# Tuning a minibinder against the Bacteroidales UPF0102 protein HDS84_08525

Target, HDS84_08525: MTESEQPKQKIPTRGMNSASKKKIGEDNYKWGQLAEQIAAEYLLKKGYTIRERNWRAGKYEIDIILECDRTIIFVEVKARKPDTQDPIDAVGKNKRTNIVRGADCYLRKLPHLYQYRFDIITIVGDCNDYKLEHYEDAYMPGVNGR

Starting minibinder, 73 residues: SLSPAEILLAAKAALSKNDLKKVFEIIEKNPTPENLKNFKILLETRLMIAEFKGDKEKIKIAKKAIEKVEKLQ

Structure prediction before any mutation:
Amino acid sequence: MTESEQPKQKIPTRGMNSASKKKIGEDNYKWGQLAEQIAAEYLLKKGYTIRERNWRAGKYEIDIILECDRTIIFVEVKARKPDTQDPIDAVGKNKRTNIVRGADCYLRKLPHLYQYRFDIITIVGDCNDYKLEHYEDAYMPGVNGR
Amino acid sequence: SLSPAEILLAAKAALSKNDLKKVFEIIEKNPTPENLKNFKILLETRLMIAEFKGDKEKIKIAKKAIEKVEKLQ
């Protein structure tokens, strides 16, 4: 169960096995990048304004920062394989702490008082067949990691 | 007047039909910095999907539309 590429491309052309491994590696890398793009596109179509993507301040990283009305929304994008038995994973405890601290850093620099919340977007699958779930206000008790 | 989200939906629909002329029209009629940023996100997303699927026509159209956006920036 190490290969995501299925036997339907069984008949090789010259260099197929080497090319298949390279293509699979590139496809996995591109899927991760694509998942973040898909999340951004989804959020734009929902009417959000994207303030930042891949925001960094020192050690803090936040995937997407939105604005909607007077609310700043901090979004973590989690791409997952379709064969995992886990339910929708909450963001890990260390990652949650890092995101919350990064959000505080971001909010302190704003010129106005904003409401804020933390969202998680999960994208499970691959480019051809994926399911997007958007968990609003995911850091409320009973939602994220219980 | 169309909201930014409605403009994006129109561009996405035109792109799904491979209608480059219409994609260009939508971009050219809505050249604010916010809309151009949003068009680039849409087009890059569609390009990446098309590349993964090997959809040569959509790859070509998305690349041309991205070039159009970049010229207006």

The site centered on a target helix carrying Q33, L34, Q37, I38, A40, E41, L44 and K45, flanked by target I50 on a strand and C127 in a loop. Binder helix 3 lay along this surface, while binder helix 1 met target L44 and K45. All structures and binding effects described here were computed, and none was measured. Mutations always refer to the binder, and each variant was compared with the baseline, the best design up to that point.

## Along helix 3

K37->Y scored far below the starting design. Binder K37 had hydrogen-bonded to the backbone of target I50, and the variant could not be placed reliably. A rigid ring probably could not reproduce lysine's flexible reach.

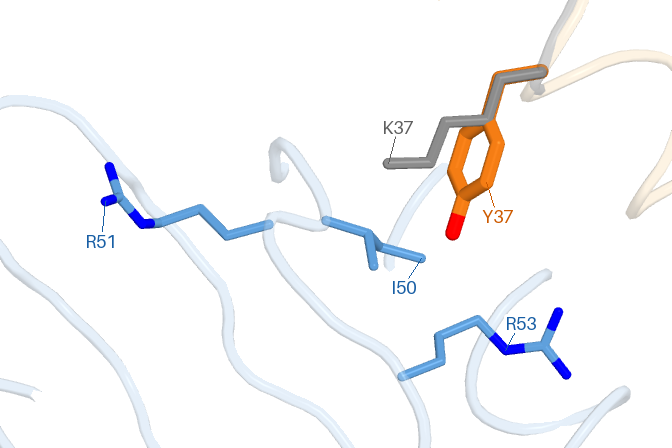
K37->Y overlaid on the earlier pose near target I50, R51 and R53, with the old side chain gray, the new one orange and target residues blue. Each close-up shows one of several predicted models, with close polar atoms joined by dashes; the text follows the consensus of the predictions, so the two can differ.

N38->K was predicted to be harmful. Lysine still met target L44, but binder A5, L8 and K37 lost their contacts, suggesting that the longer side chain disturbed the seating of both helices.

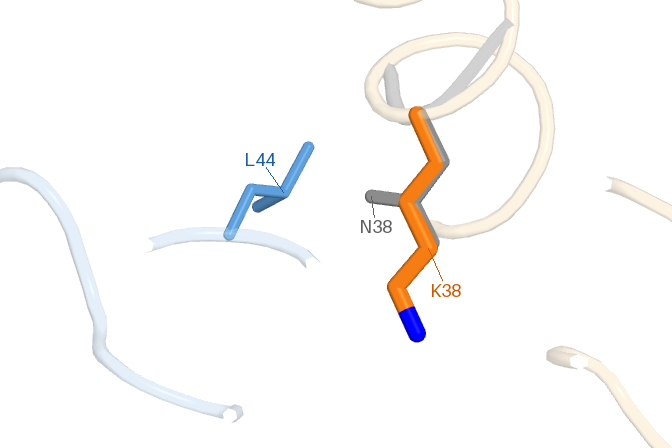
N38->K beside target L44, with the old binder overlaid on the new pose.

L42->F + I49->S + E51->N + F52->T was strongly disfavored. Binder L42, I49 and F52 had touched target E41, L34 and C127, respectively, while E51 had no steady partner. No dependable complex emerged, and the blame could not be divided.

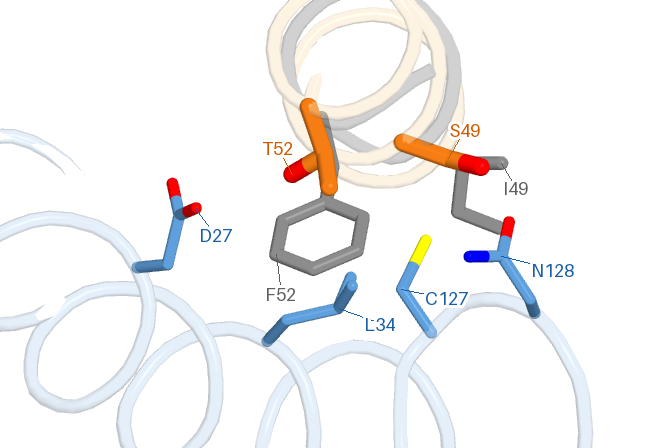
F52->T and I49->S on the earlier pose, near target L34 and C127.

With M48->E, the modelled interface deteriorated sharply and the binder's placement became uncertain. Methionine had rested against target Q33, L34 and Q37, where partly burying a carboxylate was probably costly.

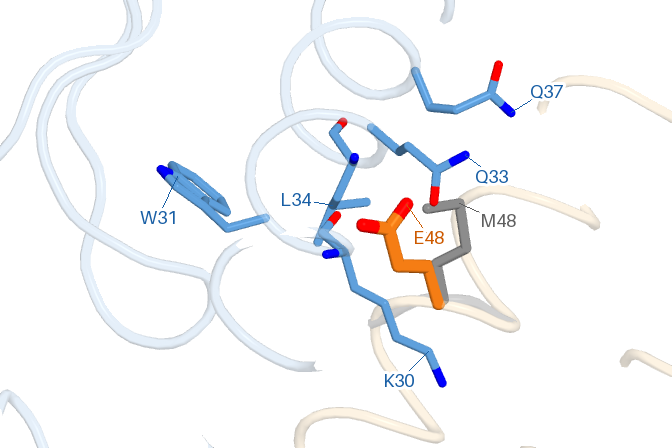
M48->E on the earlier pose, near target Q33, L34 and Q37.

I41->T also scored far below the baseline, without a trustworthy fit. Isoleucine had covered target A40 and L44, a nonpolar patch likely ill served by a smaller, polar residue.

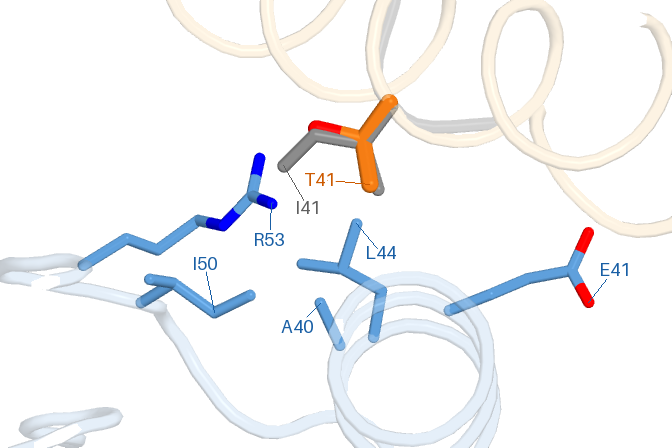
I41->T on the earlier pose, near target A40 and L44.

## The flanks and the center

L9->K + E34->K + F52->M + A62->V improved the modelled interface and became the baseline. In helix 3, M52 kept the contact with target C127 and added target L34, while K34 hydrogen-bonded to target T49. Binder K9, in helix 1, still met target K45, and V62, in helix 4, had no steady target contact. Binder K12 also gained a salt bridge to target E41, and binder K53 reached target N128. Flexible methionine may have fitted better than phenylalanine, but its effect was not isolated.

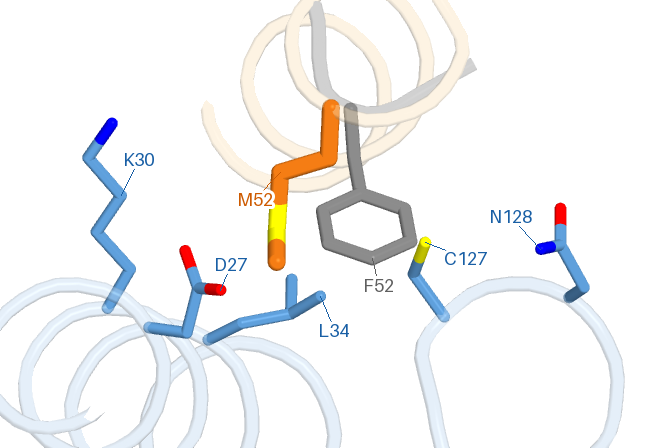
F52->M near target K30, L34 and C127.

L42->M scored below this new baseline. Methionine only grazed target E41, which leucine had pressed against, and a new contact between binder M52 and target K30 did not compensate. Leucine's branched shape seemed the better fit.

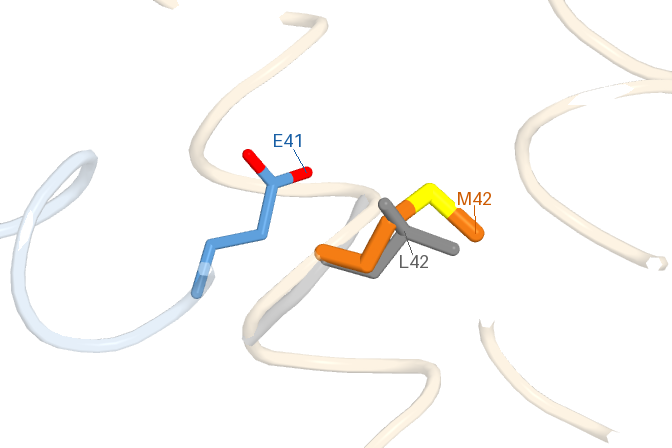
L42->M beside target E41.

The calculation strongly disfavored I41->W and gave no reliable arrangement. Tryptophan was probably too large for isoleucine's place against target A40 and L44, implying that size mattered as well as hydrophobicity.

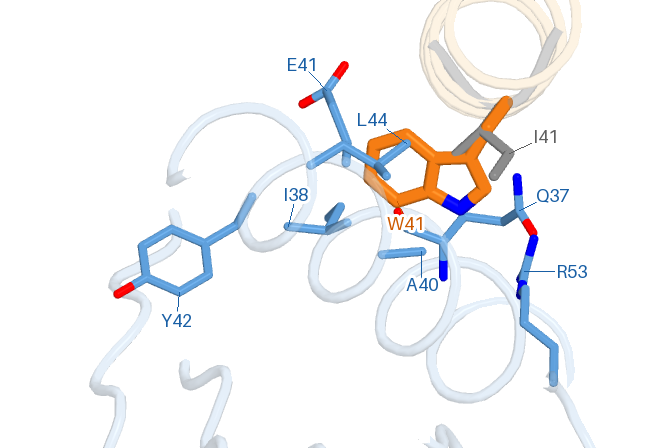
I41->W on the earlier pose, near target A40, E41 and L44.

K9->Q + I41->K + E44->R + T45->W was predicted to be very harmful. Binder T45 had nestled against target Q37, I38 and E41, hydrogen-bonding to Q37, while binder K9 met target K45 and binder E44 skimmed target Q37. Bulk at 45 or charge at 41 could explain the loss of a credible complex.

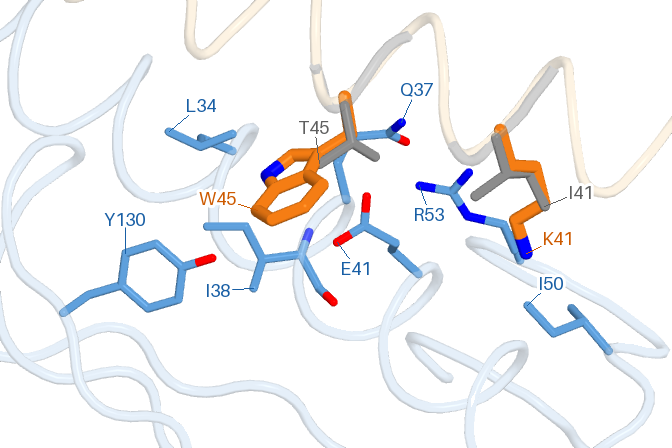
T45->W and I41->K on the earlier pose, near target Q37, I38 and E41.

## Helix 1 and the rim

L8->Q made the modelled interface deteriorate badly. Glutamine kept target K45 but lost target L44, and binder K9, K34 and T45 each lost an interaction. The leucine-to-leucine contact likely helped anchor helix 1.

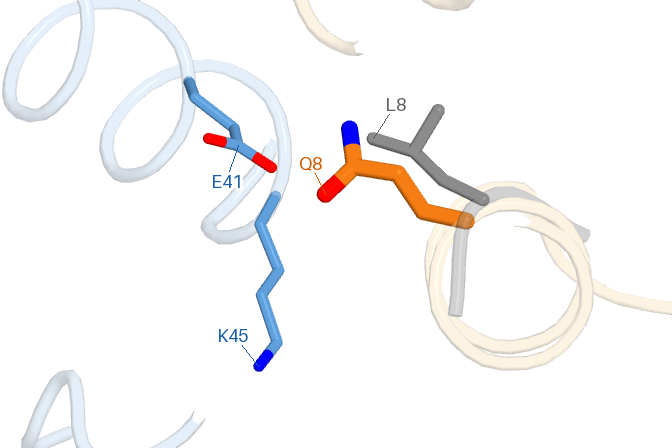
L8->Q near target E41 and K45, with the old binder overlaid on the new pose.

K34->E was favored and carried forward, restoring the starting residue. The hydrogen bond to target T49 gave way to a marginal touch, so the contacts did not explain the gain. The earlier four-mutation variant had probably improved despite E34->K.

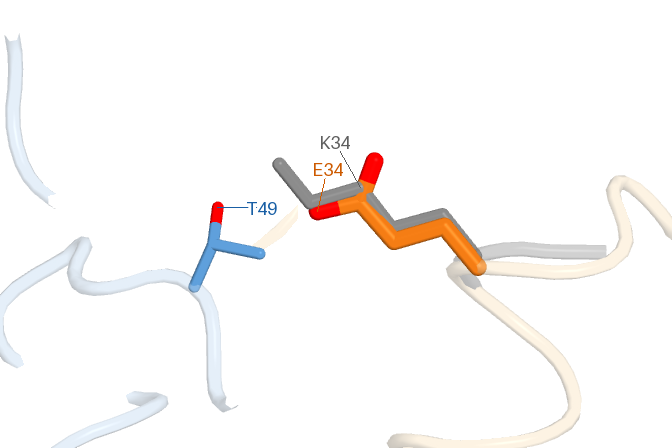
K34->E beside target T49.

K53->F scored far below the baseline and left the docking uncertain. Lysine had lain against target C127 and N128, a loop that may prefer a flexible, polar neighbor to an aromatic ring.

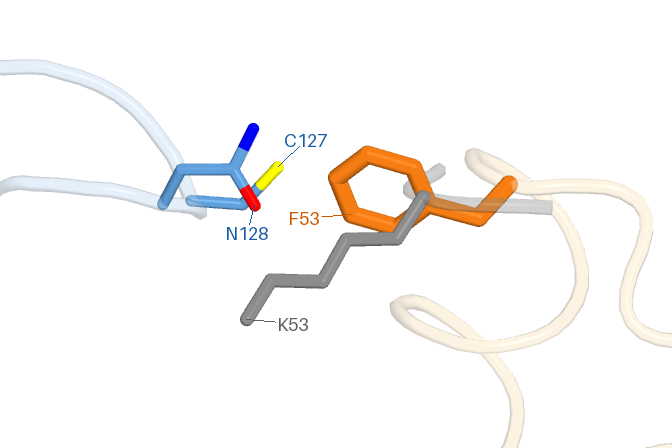
K53->F near target C127 and N128.

K12->H + K37->W + I41->Y + K53->A was heavily disfavored, with no dependable placement. It replaced the binder's partners for target E41 and K45, the I50 backbone, the A40/L44 patch and the C127 loop all at once. Aromatics at binder 37 and 41 had already fared poorly, making both plausible contributors.

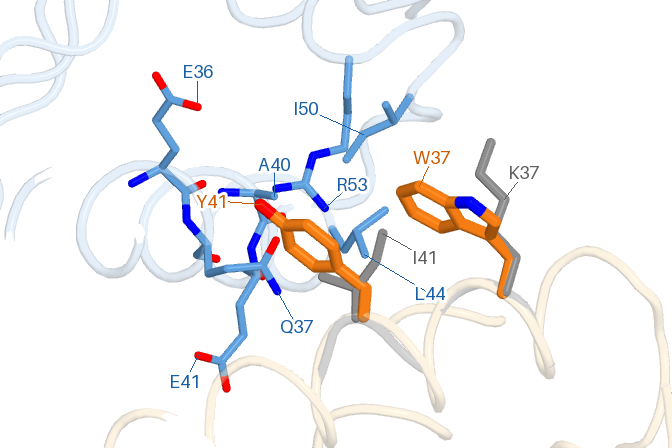
I41->Y and K37->W on the earlier pose, near target A40, L44 and I50.

N38->H was predicted to be very harmful, and the complex was left unresolved. With lysine also disfavored, the space beside target L44 appeared to suit compact asparagine better than larger residues.

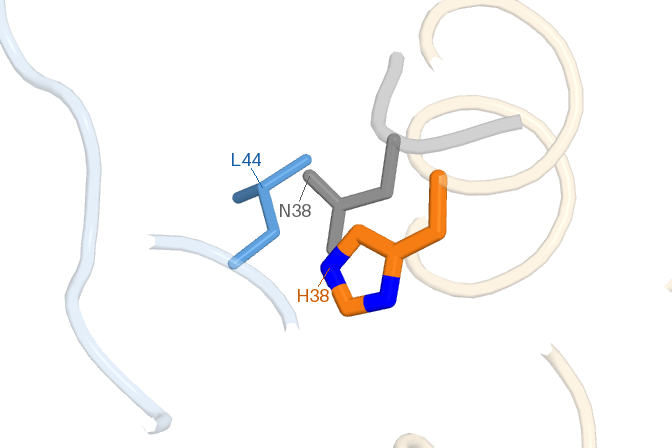
N38->H beside target L44.

K12->T scored above the baseline and replaced it. Lysine had formed a salt bridge with target E41 but sat near the like-charged target K45, to which threonine instead hydrogen-bonded. Relieving that repulsion may have outweighed the lost bridge. The gain came even though binder I41 lost target A40, binder T45 lost its backbone hydrogen bond to target Q37, and binder R46 now lay near target K45.

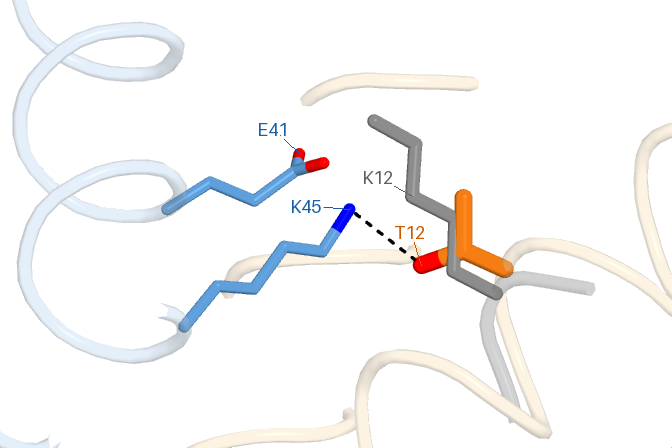
K12->T near target E41 and K45.

## The middle and far end of helix 3

I41->V + E44->M + R46->N + K53->E was strongly disfavored and could not be docked convincingly. It removed binder R46's salt bridge to target E41 and shortened the side chain facing target L44, besides altering residues near target Q37 and the C127 loop. No single cause could be assigned.

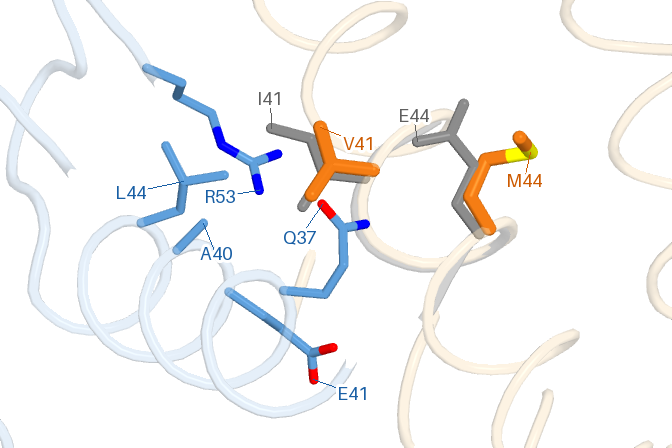
I41->V and E44->M on the earlier pose, near target Q37, E41 and L44.

With T45->E, the modelled interface deteriorated severely, leaving no settled geometry. Threonine had hydrogen-bonded to target Q37, and glutamate may have been both too long and repelled by target E41.

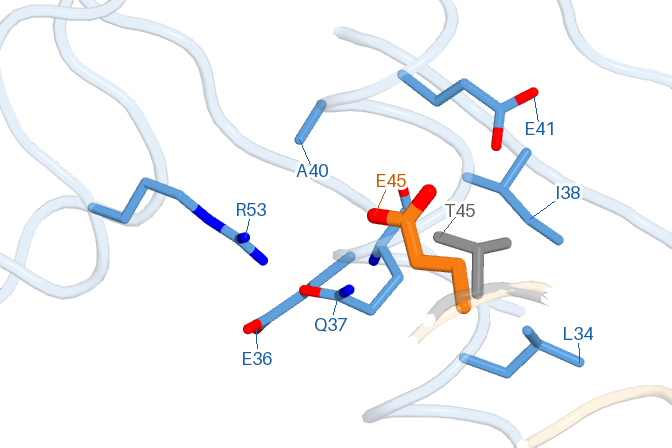
T45->E on the earlier pose, near target Q37, I38 and E41.

A5->G + K9->I + M48->R + I49->M scored below the baseline. Binder M49 added target I38 and Y130, and I9 retained target K45. However, G5 only brushed the target, R48 lost target Q33 and Q37, and binder T45 lost its hydrogen bond. Those losses plausibly outweighed the added contacts.

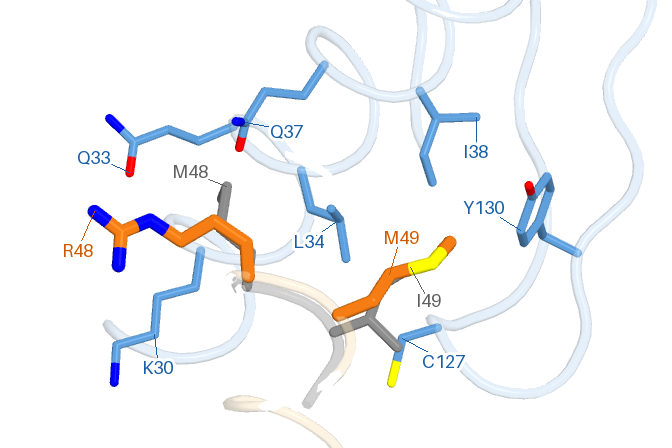
M48->R and I49->M near target L34, Q37, I38 and Y130.

K53->E was predicted to be harmless, scoring about level with the baseline, and was not kept. Glutamate retained target N128 but lost target C127. Positive charge thus seemed dispensable here, pointing to the other mutations in the earlier combination containing K53->E.

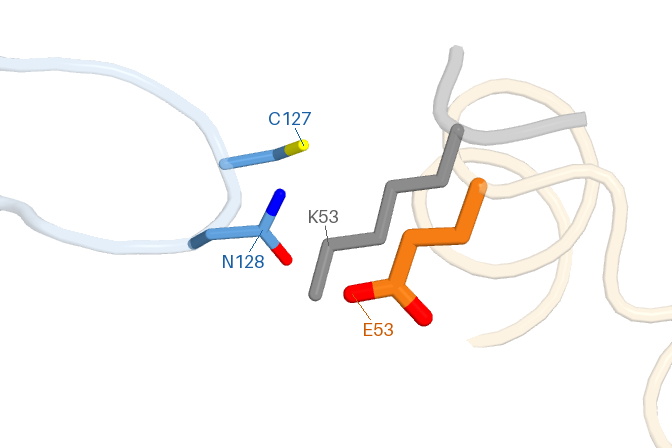
K53->E near target C127 and N128.

## The interface as a whole

The best design carried L9->K + K12->T + F52->M + A62->V. It scored far above the start, with a confidently predicted interface.

Final sequence: SLSPAEILKAATAALSKNDLKKVFEIIEKNPTPENLKNFKILLETRLMIAEMKGDKEKIKIVKKAIEKVEKLQ

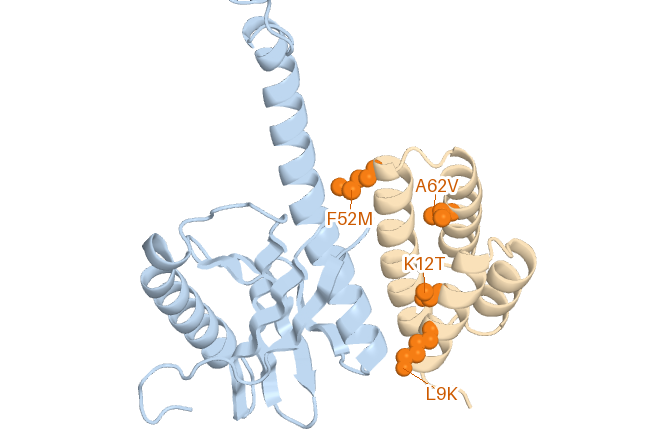
The final complex, with the target pale blue, the binder pale orange and side chains differing from the start as orange spheres.

The predictions favored medium-sized nonpolar binder residues along the target helix: L8 and I41 against target L44, L42 against target E41, and M48 across target Q33, L34 and Q37. Binder I49 and M52 continued this surface over target L34 toward C127, although neither position was tested alone.

Among polar binder residues, they favored K37 reaching the target I50 backbone, compact N38 beside target L44, T45 hydrogen-bonding to target Q37, and neutral T12 next to target K45. Binder R46 kept its salt bridge to target E41. Glutamate was preferred to lysine at binder 34, while binder 53 accepted either.

The predictions argued against aromatics at binder 37, 41 and 53, larger residues at 38, polar replacements at 8 and 41, and glutamate at 45 or 48.